# Fitting an antibody to a DUF5776 domain protein

How does an antibody grip a surface made largely of aromatic rings, prolines and small side chains? It has to cover the nonpolar patches while finding partners for the polar groups scattered among them. That is the problem posed by this site, mostly strands and loops, on a DUF5776 domain-containing protein from Levilactobacillus brevis. All structures here are computed, and each outcome is inferred from a predicted interface rather than measured.

Target: MHFPGCYGTFDVSQMYSNYYYGTATKAAKPKKAIYYRYNPKMIYARTPINRYKDIAFKHKVDNFPAGTVFAIAKVVTYGKITRFQLANGYYITSNQANVNRYIIPLMAASNE

Starting Fv: VH: EVKLLESGPGLVQPSQTLSLTCTVSGFSLRLYTVSWVRQPPGKGLEWIAAIFMGGDKDYNSALKSRLSINRDTSKSQVFLKMNSLQTEDTAIYFCTRSETSFKFAYWGPGTMVTVSS VL: DIQMTQSPPSLSASLGDKVTITCQASQDVNSFVAWYQQKPGKAPRQLIRYASTLALGTPSRFSGSGSGRDFSFSISNVASEDIASYYCLQYMYGPTFGAGTKLEIK

The two are predicted to dock like this:
Amino acid sequence: MHFPGCYGTFDVSQMYSNYYYGTATKAAKPKKAIYYRYNPKMIYARTPINRYKDIAFKHKVDNFPAGTVFAIAKVVTYGKITRFQLANGYYITSNQANVNRYIIPLMAASNE
Amino acid sequence: EVKLLESGPGLVQPSQTLSLTCTVSGFSLRLYTVSWVRQPPGKGLEWIAAIFMGGDKDYNSALKSRLSINRDTSKSQVFLKMNSLQTEDTAIYFCTRSETSFKFAYWGPGTMVTVSS
Amino acid sequence: DIQMTQSPPSLSASLGDKVTITCQASQDVNSFVAWYQQKPGKAPRQLIRYASTLALGTPSRFSGSGSGRDFSFSISNVASEDIASYYCLQYMYGPTFGAGTKLEIK
Repeated sequence: MHFPGCYGTFDVSQMYSNYYYGTATKAAKPKKAIYYRYNPKMIYARTPINRYKDIAFKHKVDNFPAGTVFAIAKVVTYGKITRFQLANGYYITSNQANVNRYIIPLMAASNE
Repeated sequence: EVKLLESGPGLVQPSQTLSLTCTVSGFSLRLYTVSWVRQPPGKGLEWIAAIFMGGDKDYNSALKSRLSINRDTSKSQVFLKMNSLQTEDTAIYFCTRSETSFKFAYWGPGTMVTVSS
Repeated sequence: DIQMTQSPPSLSASLGDKVTITCQASQDVNSFVAWYQQKPGKAPRQLIRYASTLALGTPSRFSGSGSGRDFSFSISNVASEDIASYYCLQYMYGPTFGAGTKLEIK
């Protein structure tokens, strides 16, 4: 299943068993840098964000407005922080000040 | 069918607080961003505030000190409050839903708010 | 705060004409520009998003182009149902509309 404006490929079949996934609160923007240490599967941008070729964020490819939705392929360690990697191999920030988890229950997506 | 419907007081006096409600149907507030956009009579469109699918809020910087956006996802309602009304706040107020970001794709019919003594 | 300078403020066209409306952003907004049609007394209708992508149900005689700061919107073969005001919107940042263009038919 693909969502309009979503960057990256996302397979909702793997989310079915995880209706309970993300019972953590819809957190407010944290005051200091906190990076996702697990794959939230989908996120939306709280602020405009960039996309980069490399994990070090040296080679910007493009940018995206707040509210843009991304499907996350994996979370990659980078020193003391993490990055999100998309299916095409490009990177975006995993900083919770800039992105927020976007929880889509499978039943809600199927109950249109 | 996606629907949005604004309701509000119609006529208010300067210095009072405006309270608007957007009632939605055909979608979940947890999946889409809802914004308020206003249009003074005979003038253009101005984005006011948004509440994102995860509950994050964003405001027009010029109006931010007077605005509060909230929602009740279980009642499918989005609320806008605007303090310290002035005659310049007279406008049609629309609520609108985006697919993602601020691509305002679905609109309510709007509700007229007149700020006058 | 991004300003969208929309030109012209009004247009008068004959049926069948091609008309073009422009918007200039005060900063680079990539291609995150949409175009809206608003008929009197009605809510706006999205025609174009991402500078050039037609929204669902938008007739093919409408088109958009541009990137960065400079954007254009055109109607080929103007019809009487195109009498409306047209607005650009940048949505890269806190969204801002252009001042609008009123289209009238002679």

Numbering is sequential along each chain. Antibody residues are marked VH or VL, and unmarked residues belong to the target. The starting Fv is the first baseline.

## Trial 1: VH G54N/D56Y/F102L

VH Gly54 hydrogen-bonds through its backbone to Tyr44, while VH Asp56 hydrogen-bonds to Tyr44 and Asn100 and forms a salt bridge with Arg46. VH Phe102 only grazes Ala66. The variant underperforms badly in silico, with no reliable binding mode. Tyrosine cannot supply the charge that pairs with Arg46, a plausible cause, though the replacements are not separated.

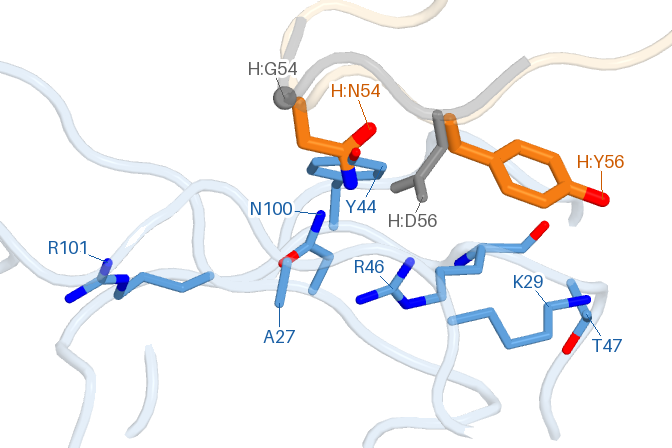
VH D56Y and G54N near Tyr44, Arg46 and Asn100, with old side chains gray, new ones orange and target residues blue. These views use one predicted model apiece and draw its polar contacts as dashes; only those that persist from model to model count as bonds in the text.

## Trial 2: VH L31D and VL Y91W

VH Leu31 lies against Ile104 and makes a backbone hydrogen bond to Tyr102; VL Tyr91 brushes Pro65. The result is a large predicted loss, and the complex cannot be placed confidently. A carboxylate beside isoleucine may be costly to desolvate, or the tryptophan may be too bulky.

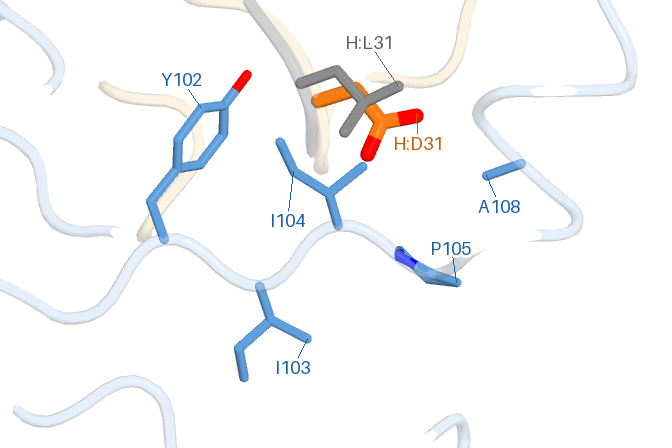
VH L31D beside Tyr102, Ile103 and Ile104.

## Trial 3: VL F32L/Y91T

VL Phe32 rests on Phe64 and Pro65, with VL Tyr91 at the edge of that proline. Predicted affinity is far lower, and no trustworthy pose emerges. Aromatic faces pack well against proline, so removing both rings probably weakens this patch.

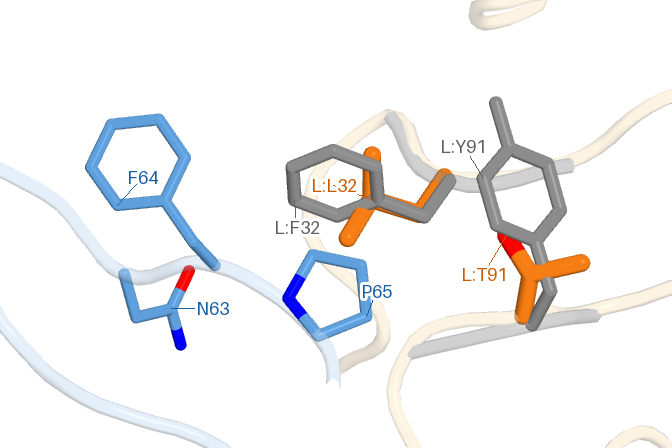
VL F32L and Y91T near Asn63, Phe64 and Pro65.

## Trial 4: VH R30I/E99D and VL Y93R

VH Arg30 and VH Glu99 lightly touch Tyr102 and Pro4, respectively, and VL Tyr93 packs against Pro48. These replacements are predicted to destabilize the complex. VH Ile30 reaches Tyr21, VH Asp99 finds no steady partner, and VL Arg93 still meets Pro48. A flexible arginine may cover proline less well than a ring does, but the contacts leave the cause open.

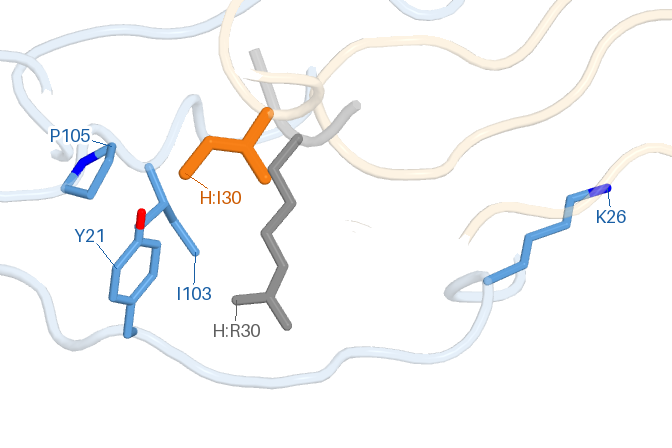
VH R30I with Tyr21, Lys26, Ile103 and Pro105.

## Trial 5: VH T33V/T100R and VL F32Y

VH Thr33 has no steady target contact, VH Thr100 sits on Val69, and VL Phe32 covers Phe64 and Pro65. This combination outperforms the baseline in silico and takes its place.

VL Tyr32 keeps the aromatic packing and adds a hydrogen bond to the Asn63 backbone. VH Arg100 retains Val69 and hydrogen-bonds to Tyr102, while VH Val33 stays out of contact. The pose shifts, costing VH Ser101 its hydrogen bonds to Ala66 and Gly67. Adding polar bonds while preserving packing may explain the gain, although no single replacement can claim it.

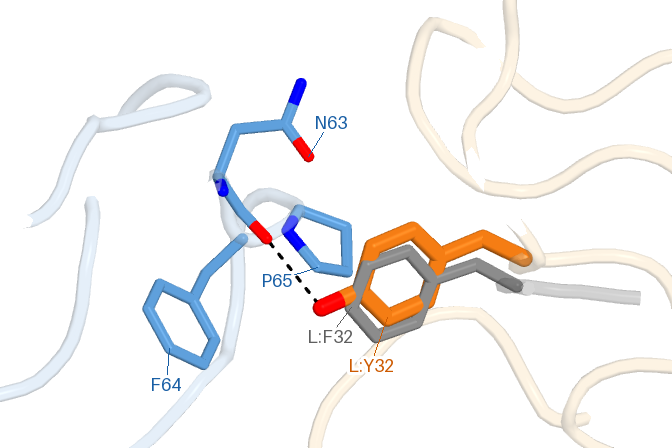
VL F32Y against Asn63, Phe64 and Pro65.

## Trial 6: VH R30T/F52L/S101G

VH Arg30 skims Tyr102, Ile103 and Pro105; VH Phe52 spans Tyr44, Ala66 and Gly67; VH Ser101 now rests on Pro65. Predicted affinity is essentially unchanged, so the baseline stays. In a shifted pose, VH Leu52 keeps only Tyr44, the other two new residues make glancing contacts, and VL Met92 picks up Pro65. Nonpolar contact with Tyr44 may be enough at VH position 52.

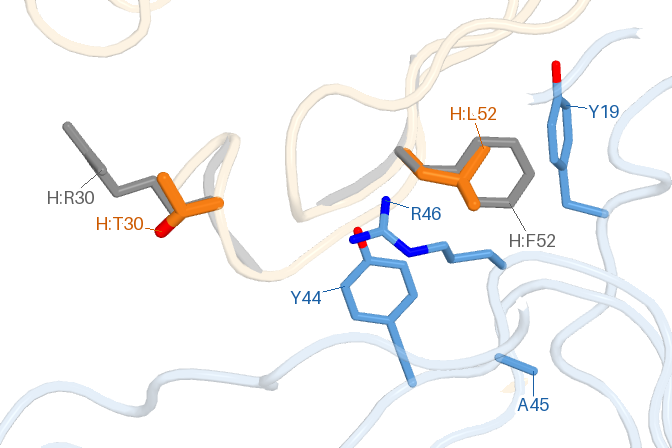
VH F52L and R30T with Tyr19, Tyr44 and Arg46.

## Trial 7: VH R100N/S101G

VH Arg100 contacts Val69 and Tyr102, and VH Ser101 contacts Pro65. The variant performs about level with the baseline in silico and is not kept. The pose moves, and neither new residue holds a steady contact. The arginine's hydrogen bond thus looks dispensable, which indirectly points to VL Tyr32 in trial 5.

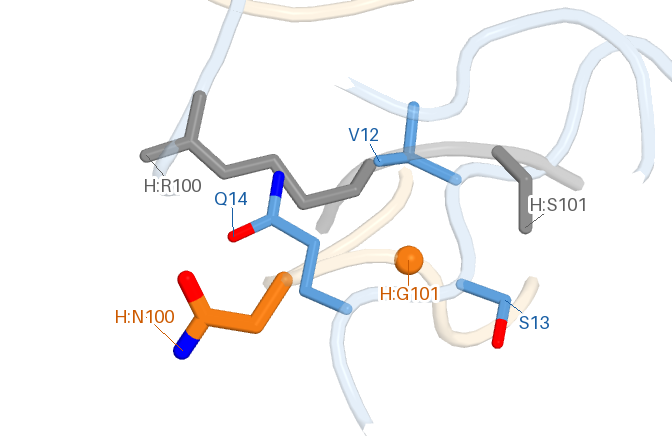
VH R100N and S101G near Val12, Ser13 and Gln14.

## Trial 8: VH D56Y/S101G and VL Y32G

VH Asp56 ties together Tyr44, Arg46 and Asn100, VH Ser101 touches Pro65, and VL Tyr32 lies along Asn63 to Pro65. A large predicted loss follows, leaving no dependable pose. Since VH S101G has been tolerated, suspicion falls on the lost carboxylate, the lost ring, or both.

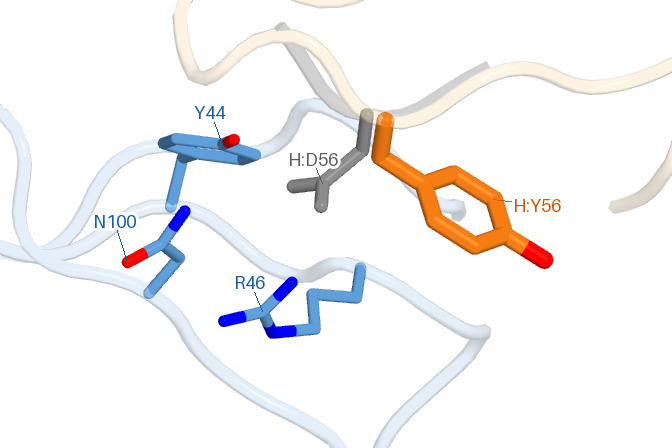
VH D56Y among Tyr44, Arg46 and Asn100.

## Trial 9: VH G54A/R100Y/S101T

VH Gly54 makes its backbone bond to Tyr44, VH Arg100 meets Val69 and Tyr102, and VH Ser101 meets Pro65. Predicted affinity drops sharply. VH Ala54 keeps the bond and packs against Tyr44, while VH Tyr100 and VH Thr101 retain Val69 and Pro65. However, the pose shifts, VH Met53 leaves Gly67, and VH Asp56 stops packing against Arg46. Even a methyl group may disturb this CDR-H2 turn, though the CDR-H3 replacements could also be responsible.

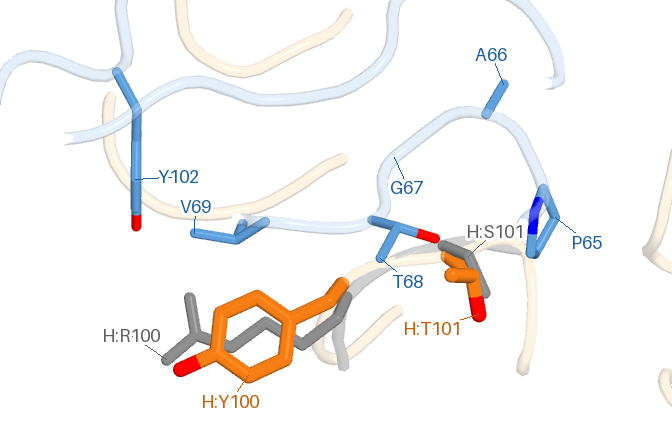
VH R100Y and S101T near Pro65, Val69 and Tyr102.

## Trial 10: VH L31F/S101M and VL N30R

VH Leu31 nestles against Tyr102 and Ile104, VH Ser101 touches Pro65, and VL Asn30 hydrogen-bonds to Asn63. In silico, the variant underperforms by a wide margin. VH Phe31 moves onto Ile103 and Pro105, and VH Met101 adds contacts with Gly67 and Thr68. VL Arg30 only grazes Asp62 and Asn63, and VL Tyr32 loses its hydrogen bond and its contact with Phe64. The new packing apparently cannot repay the weakened hold around Asn63.

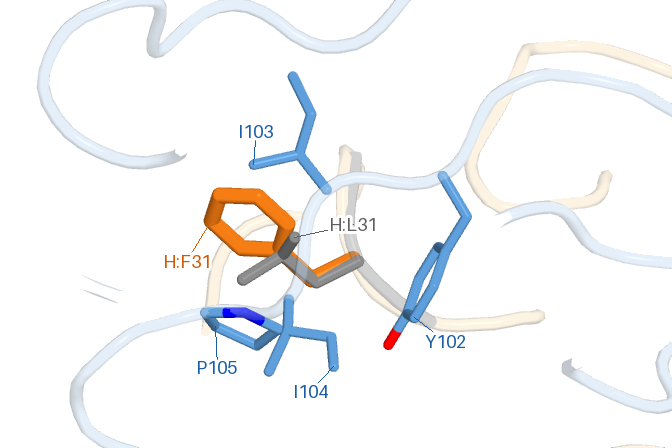
VH L31F beside Tyr102, Ile103, Ile104 and Pro105.

## Trial 11: VH M53A/G54R and VL N30R

VH Met53 lies among Tyr44, Gly67 and Tyr102, VH Gly54 bonds to Tyr44, and VL Asn30 bonds to Asn63. The set is predicted to destabilize the complex severely, and its pose is unresolved. Alanine removes nonpolar bulk, while the arginines may crowd the turn and forfeit a short polar contact. Any of these could contribute.

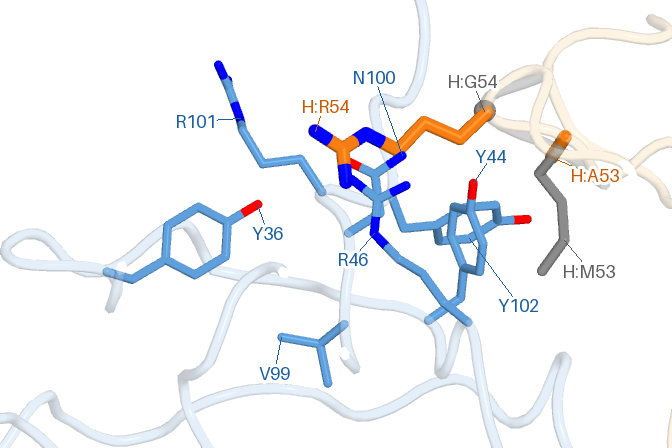
VH G54R and M53A near Tyr44, Arg46 and Tyr102.

## Trial 12: VH K103R and VL G94K

Neither VH Lys103 nor VL Gly94 contacts the target steadily. The pair brings a predicted gain and becomes the baseline. The pose shifts, yet neither new side chain finds a lasting partner, so direct contacts do not explain the result. An effect on loop conformation is possible.

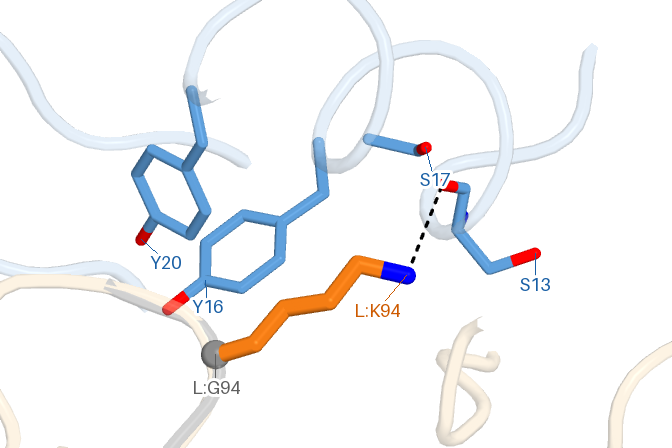
VL G94K with Ser13, Tyr16, Ser17 and Tyr20.

## Trial 13: VH R30T/F52L/F102D

VH Arg30 brushes Tyr102, VH Phe52 covers Tyr44, Ala66 and Gly67, and VH Phe102 has no steady partner. There is no appreciable predicted change, and the baseline stands. VH Leu52 packs against Tyr44 and Arg46, VH Thr30 grazes Tyr102, and VH Asp102 remains free. Leucine again seems adequate, although the pose is different, which weakens the comparison.

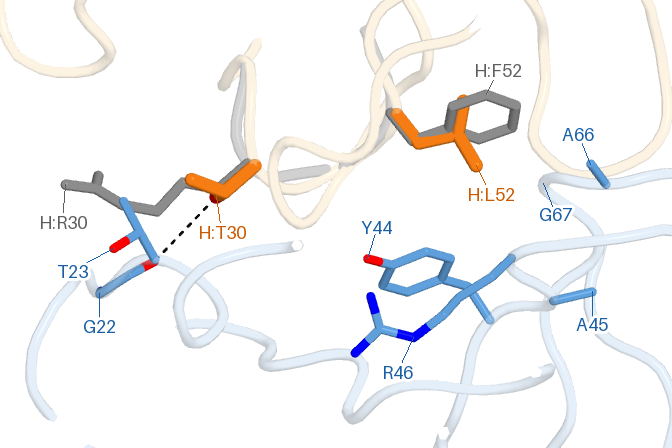
VH F52L and R30T with Thr23, Tyr44 and Arg46.

## Trial 14: VH L31F/G55D and VL Y32N

VH Leu31 packs against Tyr102, Ile104 and Pro105, VH Gly55 skims Tyr44, and VL Tyr32 engages Asn63 to Pro65. Predicted affinity is much lower. In the shifted pose, VH Phe31 again trades Ile104 for Ile103, VH Asp55 meets Lys26, and VL Asn32 keeps only Pro65. As in trial 10, the cost may lie in giving up Ile104, Phe64 and the Asn63 backbone bond.

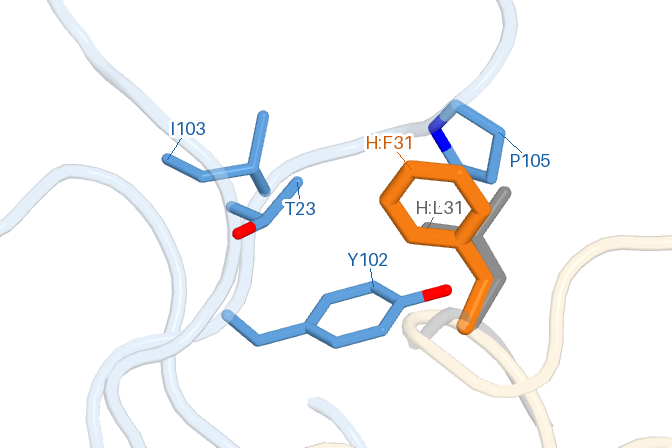
VH L31F near Tyr102, Ile103 and Pro105.

## Trial 15: VH F52L/S98D

VH Phe52 rests on Tyr44, Ala66 and Gly67, whereas VH Ser98 makes no steady target contact. The predicted loss is large, with no credible docking. Because VH F52L was tolerated in other combinations, VH S98D is the likelier cause, perhaps because a charge at the base of CDR-H3 upsets the loop.

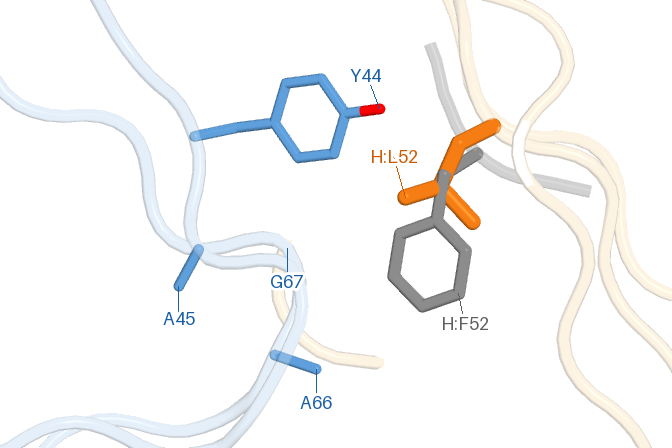
VH F52L facing Tyr44, Ala66 and Gly67.

## Trial 16: VH D58N/S101G/F102L

Of VH Asp58, VH Ser101 and VH Phe102, only the serine has a steady partner, Pro65. The variant roughly matches the baseline in silico and is set aside. VH Asn58 remains free, VH Gly101 skims Pro65 to Thr68, and VH Leu102 grazes Ala66. The pose shifts and VH Asp56 loses its bond to Asn100, as in trial 6, so that bond appears expendable. The tolerance of VH F102L also points back to CDR-H2 in trial 1.

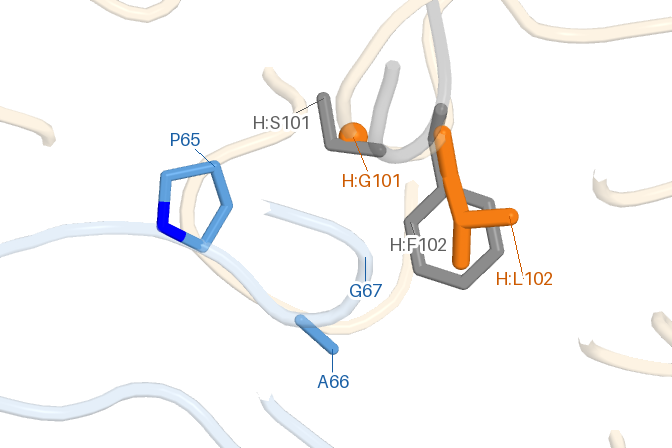
VH S101G and F102L near Pro65, Ala66 and Gly67.

## The resulting design

The best design comes from trial 12 and carries VH T33V/T100R/K103R and VL F32Y/G94K. It far outperforms the starting Fv in silico, although its modelled interface is only moderately confident. In that model, the backbones of VL Asp1 and VL Ile2 also hydrogen-bond to Tyr21.

Final Fv: VH: EVKLLESGPGLVQPSQTLSLTCTVSGFSLRLYVVSWVRQPPGKGLEWIAAIFMGGDKDYNSALKSRLSINRDTSKSQVFLKMNSLQTEDTAIYFCTRSERSFRFAYWGPGTMVTVSS VL: DIQMTQSPPSLSASLGDKVTITCQASQDVNSYVAWYQQKPGKAPRQLIRYASTLALGTPSRFSGSGSGRDFSFSISNVASEDIASYYCLQYMYKPTFGAGTKLEIK

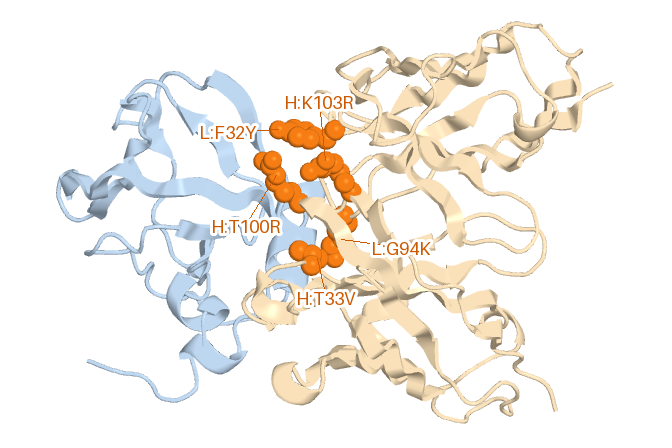
The final complex, with the target pale blue, the antibody pale orange and side chains that differ from the start as orange spheres.

## What this target wants

Replacements always came in groups, so these preferences are inferences. Around Tyr44 and Arg46, the predictions favor a carboxylate at VH 56, glycine at VH 54 and nonpolar side chains at VH 52 and 53, with either phenylalanine or leucine serving at VH 52. Against Tyr102 and Ile104, they favor leucine at VH 31.

Along Asn63 to Pro65, they favor an aromatic ring at VL 32, preferably tyrosine with its extra hydrogen bond, and asparagine at VL 30. VL Met92 and VL Tyr93 cover Pro48. Arginine at VH 103 and lysine at VL 94 help as a pair, for reasons that remain unclear.

VH 30 and 100 to 102 tolerate some substitution. The predictions argue against enlarging VH Gly54, trading VH Asp56 for tyrosine, shrinking the ring at VL 32, placing arginine at VL 30, putting aspartate or phenylalanine at VH 31, or introducing aspartate at VH 98.